A nanobody against an ArsR family transcriptional regulator

The surface that the nanobody covered was mainly one helix of the target, an ArsR family transcriptional regulator, along with the loop after it and part of a nearby strand. The helix exposed methionine and leucine among charged and polar side chains.

Target sequence: MDWNARPIRNAIVELLEEKGALSTDDLEKKLKEEYETLTTSALEKELMKLELNGMVTITSLGRGRKRIEFIRRERESPR

Starting nanobody: QVQLQESGGGLVQAGGSLRLSCAASGTTFGIDLGGWYRQAPGKERELVAGITSDGITNYADSVKSRFTISRDNAKNTVYLQMNSLKPEDTAVYYCAAEFERLDDDLYWGQGTQVTVSS

The two are predicted to dock like this:
């Protein structure tokens, strides 16, 4: 029973906010400590949603590796 | 079934403009989170622009100030206005969207080719 489990999105944001940036490989490795059944495909989908939301930047490091950077922003709210 | 249909791609000279459209069909649910990705030959797919349901936008640094993402909720459509096009903007452009209250999945269009000649 795991009612204290948080959404994986929150865990991703927390790790990236703390570290500033991580490779996809490092992020997956750290998340699997908490989310044992996490797949690479599931992580990629969550990262793309965060990217579309403007919460992370994803850049290629070559050879299929990617760097995920937390966007530190003053969120521009419509006024 | 739910479909995203891109239109507006084509061949254009450097410095020109194109407007891409992405219309959702096969659902009554609105686009919650929408955006555009692109992939050039031999390169990895990259974000171009994203827009939230309340109109918050974000852009890749390489297109900032030249491209404008927008949406028309009544038409369930997302747009990408591309100005000052460069040969390096040549790619297949894909629409992506998550829908309100449908599921947590991310839906993709088939892609539309944009070719910018020098």
């Amino acid at each position: 029973m795991d009612w204290n489990a948080r959404p994986i999105r929150n865990a991703i944001v927390e790790l990236l906010e703390e570290k500033g940036a991580l490779s996809t490989d490092d992020l997956e490795k750290k998340l699997k400590e908490e989310y044992e059944t996490l797949t690479t495909s599931a992580l990629e989908k969550e990262l793309m949603k965060l990217e579309l939301n403007g919460m992370v930047t994803i850049t290629s490091l070559g050879r299929g590796r990617k760097r995920i950077e937390f966007i530190r922003r003053e969120r521009e709210s419509p006024r | 079934q739910v479909q995203l249909q891109e239109s507006g791609g084509g061949l254009v000279q450097a410095g020109g403009s194109l407007r891409l459209s992405c219309a959702a069909s096969g659902t009554t649910f609105g686009i919650d989170l929408g955006g555009w990705y692109r992939q050039a030959p031999g390169k990895e797919r990259e974000l171009v622009a994203g827009i939230t349901s309340d109109g918050i936008t974000n852009y890749a640094d390489s297109v900032k100030s030249r491209f404008t993402i927008s949406r028309d909720n009544a038409k369930n459509t997302v747009y990408l206005q591309m100005n000052s096009l460069k040969p390096e903007d040549t790619a297949v452009y894909y629409c992506a969207a998550e829908f309100e209250r449908l599921d947590d999945d991310l839906y993709w269009g088939q892609g539309t080719q944009v070719t910018v000649s020098s």

Numbering runs sequentially along each chain, without an antibody scheme. Nothing was measured: the structures were predicted, and every effect on binding was judged from their computed scores.

At the outset, the binder's Leu33, Tyr37, Arg45, Leu47, Leu106 and Trp108 lay over target Met48, Glu51 and Leu52. Its Glu44, Glu98 and Asp105 formed salt bridges with target Lys66, Lys49 and Lys45, respectively. Each candidate was made by mutating the best binder so far, the reference, and was compared with it.

The first candidate carried p.Leu33Val in CDR1, where leucine packed against target Lys49, Leu52 and Asn53. It was expected to be a much weaker binder, and could not be placed reliably on the target. The shorter, beta-branched valine may have fitted this patch poorly.

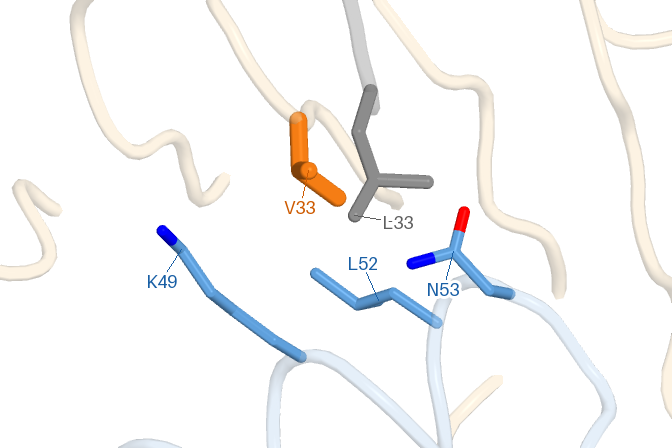
p.Leu33Val beside target Lys49, Leu52 and Asn53, with the old side chain gray, the new one orange and target residues blue. These views use one predicted model apiece and draw its polar contacts as dashes; the text follows the consensus of the predictions, so the two can differ.

Next, p.Gly35His was paired with p.Asp104Glu. Gly35 in CDR1 grazed target Leu52, while the backbone of Asp104 in CDR3 hydrogen-bonded to target Lys49. The pair was predicted to impair binding severely. No trustworthy complex emerged, and the effects of the two mutations could not be separated.

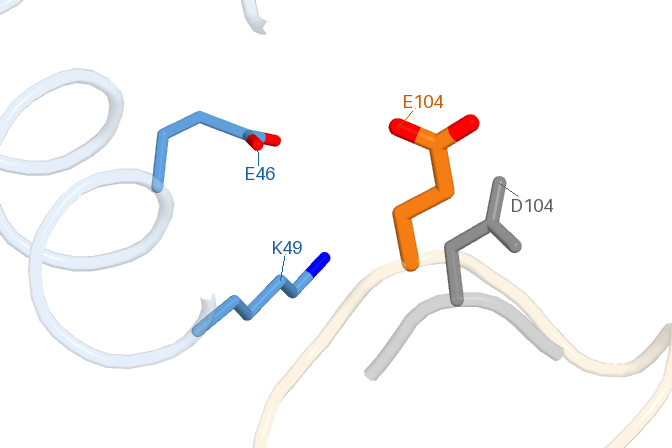
p.Asp104Glu with target Glu46 and Lys49.

The same glycine, at the edge of target Leu52, was then changed alone by p.Gly35Leu. This was computed to be highly unfavorable, with no settled binding position. A hydrophobic side chain might seem suited to a leucine neighbor, but there was probably no room for one.

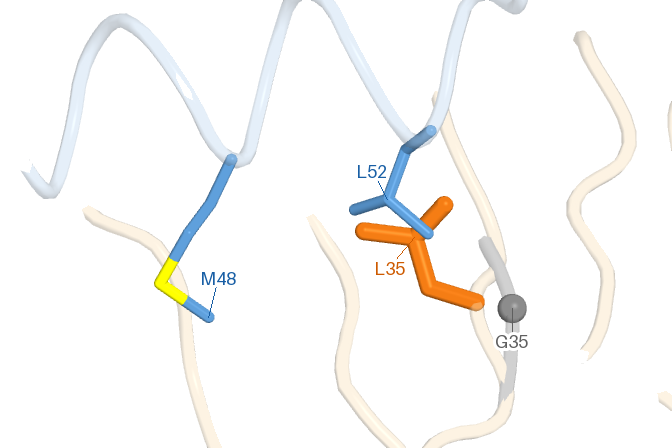
p.Gly35Leu laid onto the reference pose, with target Met48 and Leu52.

Another candidate combined p.Leu33Trp, replacing the leucine on target Lys49, Leu52 and Asn53, with p.Ile56Phe at a CDR2 position that had no steady contact. It was far inferior by the score, and its placement was uncertain. Tryptophan may have crowded the helix, although the phenylalanine could also have contributed.

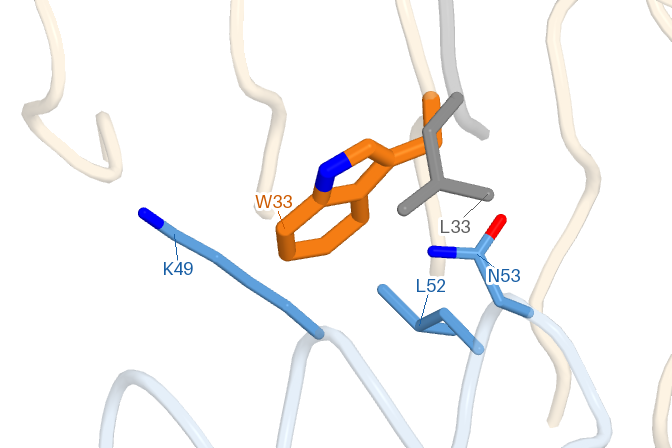
p.Leu33Trp with target Lys49, Leu52 and Asn53.

In CDR2, p.Asn58Arg replaced an asparagine resting on target Gly54. It was predicted to impair binding. Arginine kept that contact and hydrogen-bonded to the backbone of target Glu51 and Val56, but binder Leu33, Tyr37 and Leu106 lost their packing on target Lys49, Glu51 and Leu52, respectively. The added bonds apparently did not pay for the looser fit along the helix.

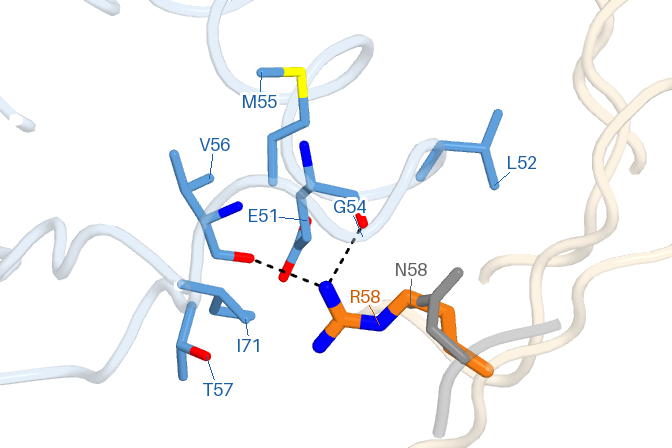
p.Asn58Arg with nearby target residues, including Glu51, Gly54 and Val56.

The mutation p.Asp104Asn removed a charge from the residue whose backbone bonded to target Lys49. Predicted binding was essentially unchanged, and the starting design remained the reference. The bond persisted, as a main-chain interaction readily can, and binder Leu106 gained contact with the same lysine. The negative charge seemed dispensable.

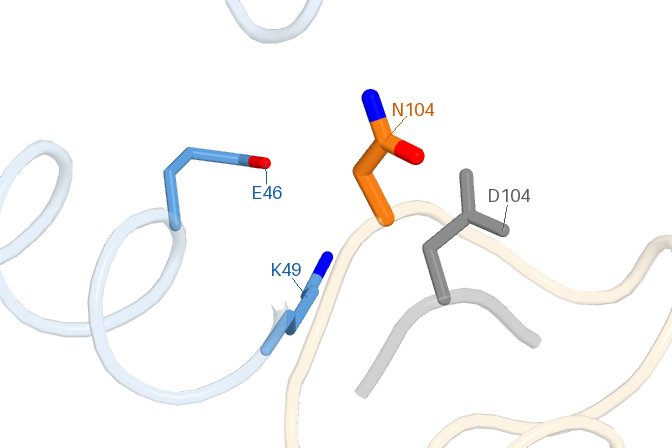
p.Asp104Asn with target Glu46 and Lys49.

With p.Ile56Arg, a long, charged side chain replaced the CDR2 isoleucine that had no regular partner. This candidate was expected to be a stronger binder and became the reference. Arg56 hydrogen-bonded to both the backbone and the side chain of target Asn53. Anchoring the end of the helix in this way presumably outweighed any repulsion from nearby target Arg73.

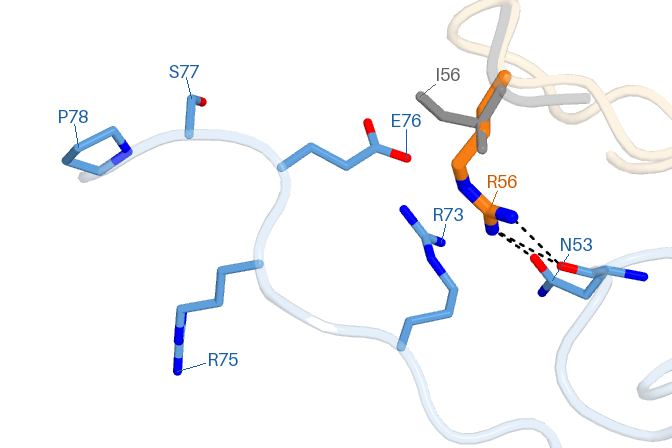
p.Ile56Arg with nearby target residues, including Asn53 and Arg73.

On that background came p.Thr52Asp and p.Asp104Tyr. Binder Thr52 in CDR2 only brushed target Asn53, and Asp104 made its backbone bond to target Lys49. The combination was computed to be strongly unfavorable. Both contacts survived, and binder Arg56 was no longer close to target Arg73, so the contacts did not explain the loss.

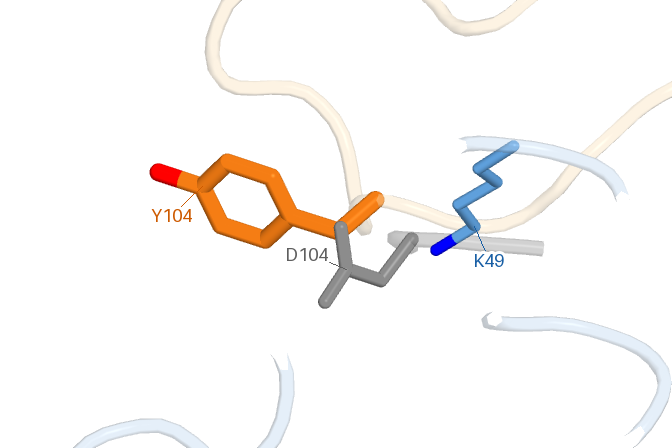
p.Asp104Tyr with target Lys49.

That threonine, with its light touch on target Asn53, was also tested through p.Thr52Gly. The candidate was inferior by the score. Glycine made no steady contact, binder Arg56 lost both bonds to target Asn53, and binder Asn58 switched its hydrogen bond from the backbone of target Leu52 to that of Glu51. Threonine may have helped hold CDR2 in shape.

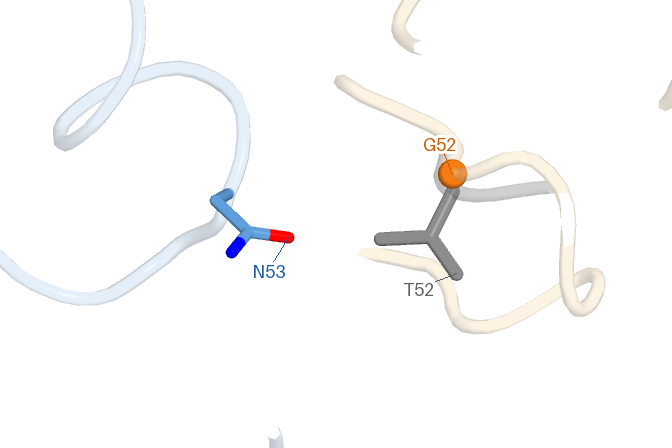
p.Thr52Gly with target Asn53.

Two adjacent CDR1 mutations followed, p.Asp32Ala and p.Leu33Pro. The aspartate had no steady partner, whereas the leucine covered target Lys49, Leu52 and Asn53. The pair was computed to be about neutral and was not kept. Ala32 made no lasting contact, and Pro33 packed on target Leu52 and Asn53 only. A few other contacts disappeared, including the bond from binder Arg56 to the side chain of target Asn53, but a new salt bridge between binder Glu98 and target Arg9 perhaps compensated.

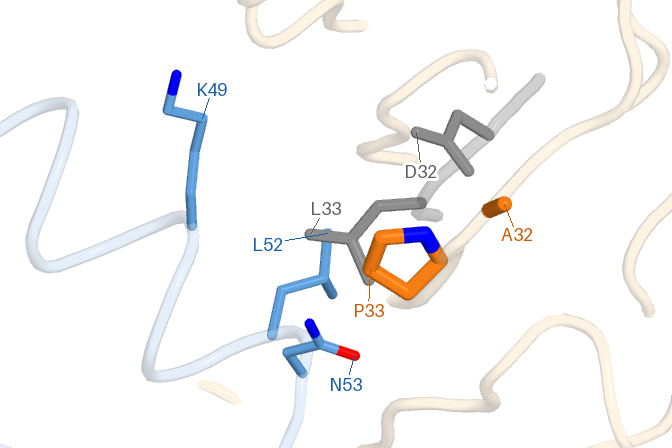
p.Leu33Pro and p.Asp32Ala with target Lys49, Leu52 and Asn53.

The next candidate joined p.Thr57Ala, at a CDR2 position without steady contact, to p.Glu98Tyr in CDR3, where glutamate both packed on target Lys49 and formed a salt bridge with it. Together they were predicted to improve binding, and both entered the reference. Ala57 stayed clear of the target, and Tyr98 kept the packing without the salt bridge. Binder Tyr37 lost its bond to the backbone of target Met48, and binder Leu47 its packing on target Leu52. An aromatic ring can lie well along a lysine's aliphatic stem, but this pair alone could not assign the credit.

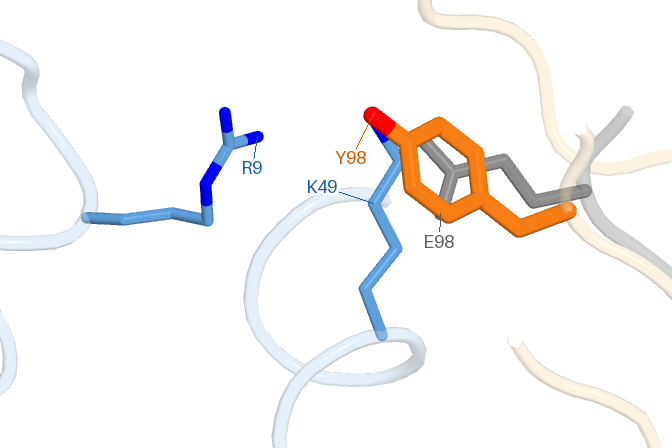
p.Glu98Tyr with target Arg9 and Lys49.

With p.Gly35Asp, an acid replaced the glycine skirting target Leu52. The result was expected to be a far weaker binder and had no dependable pose. Since leucine had also fared badly here, lack of space was the simplest explanation, perhaps compounded by burying a charge.

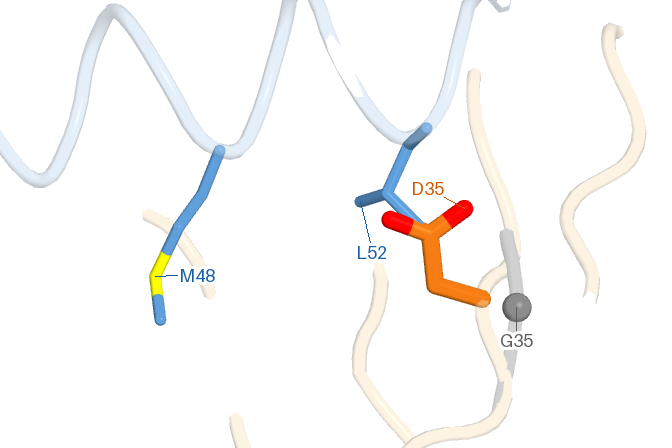
p.Gly35Asp laid onto the reference pose, with target Met48 and Leu52.

The reversion p.Tyr98Glu removed the ring lying on target Lys49 while leaving binder Ala57 in place. It was computed to be unfavorable. Yet the salt bridge returned, as did the contacts of binder Tyr37 and Leu47 with target Met48 and Leu52. This isolated a predicted benefit of tyrosine, possibly because an exposed salt bridge gains little over hydration, whereas a ring covers nonpolar surface.

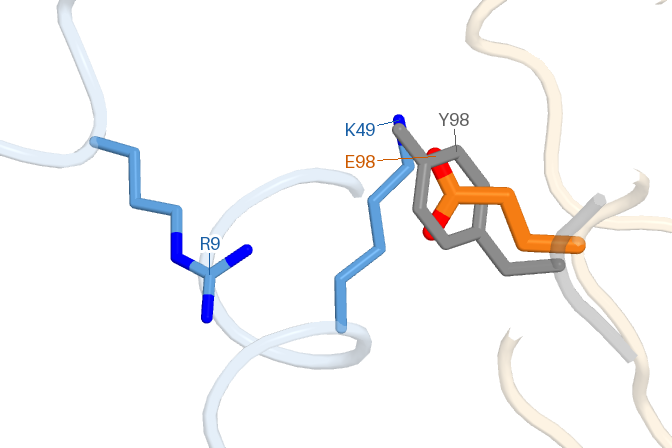
p.Tyr98Glu with target Arg9 and Lys49.

In p.Ile51Phe, the residue replaced was a CDR2 isoleucine in marginal contact with target Leu52. Binding was predicted to be greatly impaired. Phenylalanine made the same faint contact, so the interface offered no explanation. This position usually faces into the nanobody's core, where a ring might have disturbed the fold.

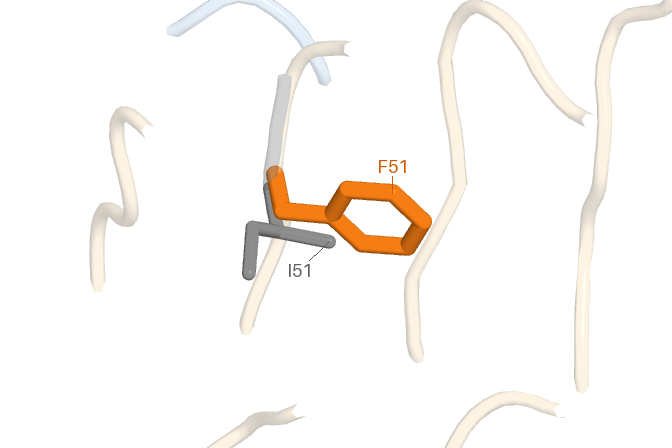
p.Ile51Phe, with no target residue close enough to be drawn.

Then p.Leu33Pro was combined with p.Arg56Ile, replacing both the leucine on target Lys49, Leu52 and Asn53 and the arginine bonded to that asparagine. This candidate was markedly inferior by the score and yielded no credible complex. Proline had been tolerated alongside Arg56, so its tolerance may have depended on that anchor, although binder positions 32, 57 and 98 also differed.

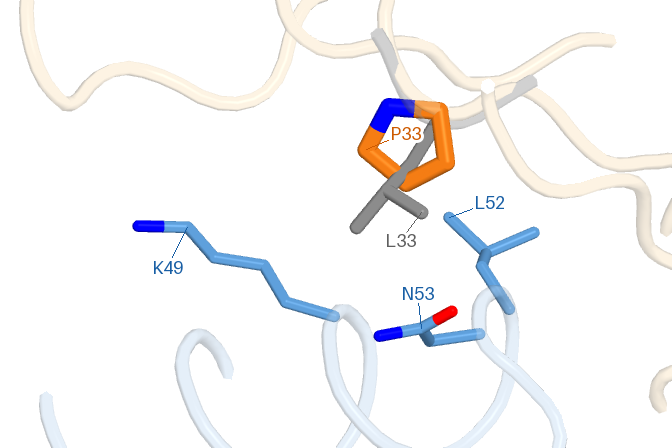
p.Leu33Pro laid onto the reference pose, with target Lys49, Leu52 and Asn53.

The mutations p.Leu33Gln and p.Gly50Met changed that same leucine and a CDR2 glycine that just reached target Leu52. The pair was expected to make a much weaker binder. Both new side chains packed on target Leu52 and Asn53, and Gln33 hydrogen-bonded to the latter. However, position 33 no longer reached target Lys49, and binder Asn58 left target Gly54. The added bulk may have wedged the surfaces apart.

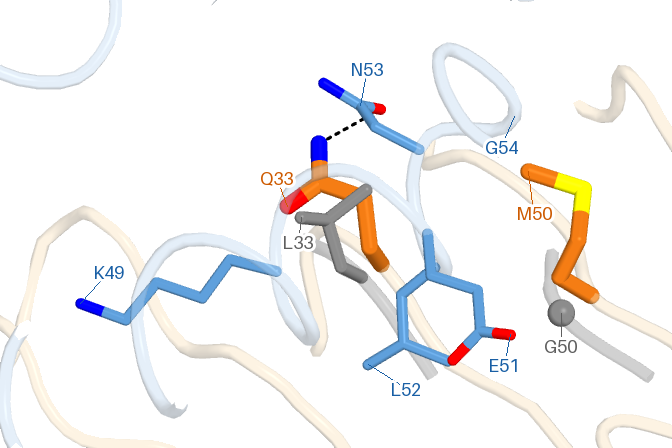
p.Leu33Gln and p.Gly50Met with target Lys49, Glu51, Leu52, Asn53 and Gly54.

A single mutation, p.Gly50Val, gave the glycine bordering target Leu52 a small branched side chain. It was computed to be very unfavorable, and the binder found no reliable position. Like Gly35, Gly50 probably left space that the target leucine needed.

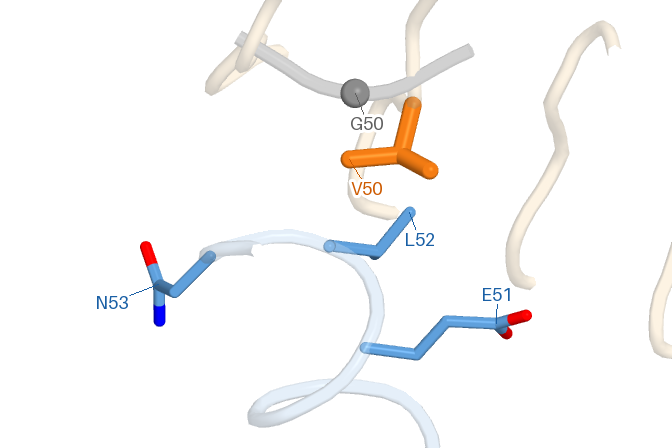
p.Gly50Val with target Glu51, Leu52 and Asn53.

Another pairing was p.Gly35Ile, next to target Leu52, with p.Arg56Asn, at the residue bonded twice to target Asn53. It was predicted to impair binding substantially. The binder shifted: Ile35 and Leu33 packed on target Met48, and Asp32 formed salt bridges with target Lys45 and Lys49. Asn56 kept one bond to target Asn53, but binder Leu33 lost that asparagine and binder Tyr37 let go of target Glu51. Crowding at position 35 could have forced the move, though the shorter residue at 56 may have shared the blame.

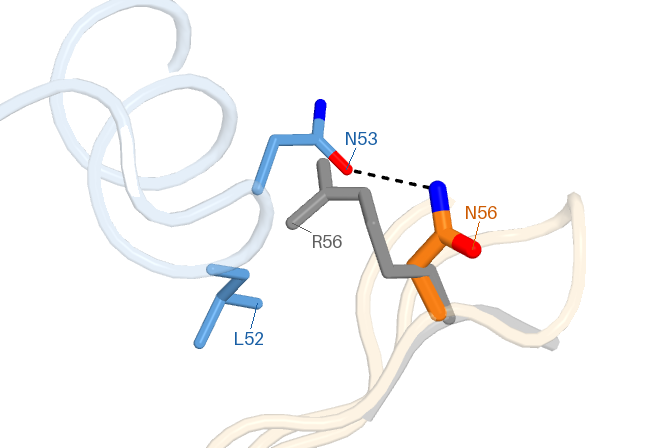
p.Arg56Asn, with the reference binder laid onto the new pose, beside target Leu52 and Asn53.

On its own, p.Leu33Gln put a polar amide in place of the leucine spanning target Lys49, Leu52 and Asn53. It was inferior by the score, though less so than with Met50. Glutamine kept the latter two contacts but missed the lysine. Amid other small rearrangements, binder Tyr37 lost its packing on target Leu52, and binder Asp104 approached the like-charged target Glu46. A polar side chain probably covered this patch less well.

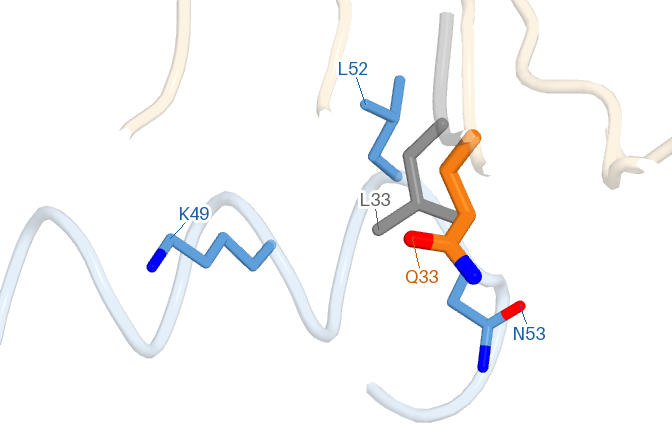
p.Leu33Gln with target Lys49, Leu52 and Asn53.

The best design overall carried p.Ile56Arg, p.Thr57Ala and p.Glu98Tyr. It was expected to be a much stronger binder than the starting nanobody, and its interface was predicted with confidence.

Final nanobody: QVQLQESGGGLVQAGGSLRLSCAASGTTFGIDLGGWYRQAPGKERELVAGITSDGRANYADSVKSRFTISRDNAKNTVYLQMNSLKPEDTAVYYCAAYFERLDDDLYWGQGTQVTVSS

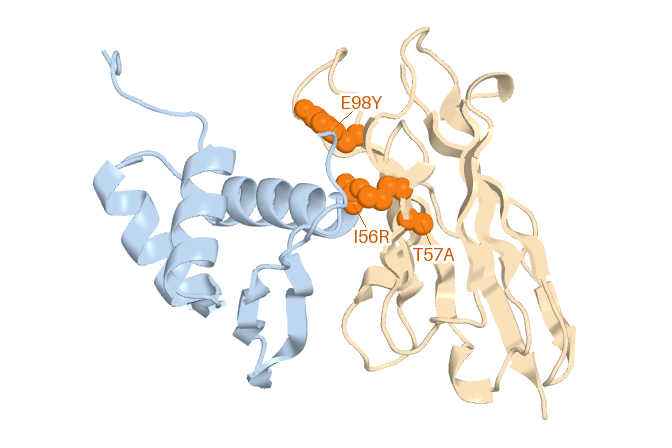
The final complex, with the target pale blue, the binder pale orange and side chains that differ from the start as orange spheres.

For this target, the predictions favored a close, largely nonpolar fit over the helix. Binder Leu33 and Tyr37 covered target Leu52, Leu106 and Trp108 covered target Met48, and Tyr37 and Leu47 met target Glu51. Leucine was the safest choice at position 33, with proline tolerated in only one setting. At position 98, an aromatic ring against target Lys49 was preferred to an acid.

Around that core, the predictions favored a long hydrogen-bond donor, arginine, at binder position 56 to engage target Asn53, with Thr52 retained nearby and the compact Asn58 against target Gly54. Binder Glu44 and Asp105 kept their salt bridges to target Lys66 and Lys45 but were never varied, and Ala57 had no demonstrated benefit of its own. Position 104 bonded through its backbone and accepted asparagine as well as aspartate.

The changes to avoid, by these calculations, were side chains at binder Gly35 and Gly50, which probably made room for target Leu52, and extra bulk at binder Ile51. New hydrogen bonds or salt bridges were not favored when they came at the expense of packing on the helix.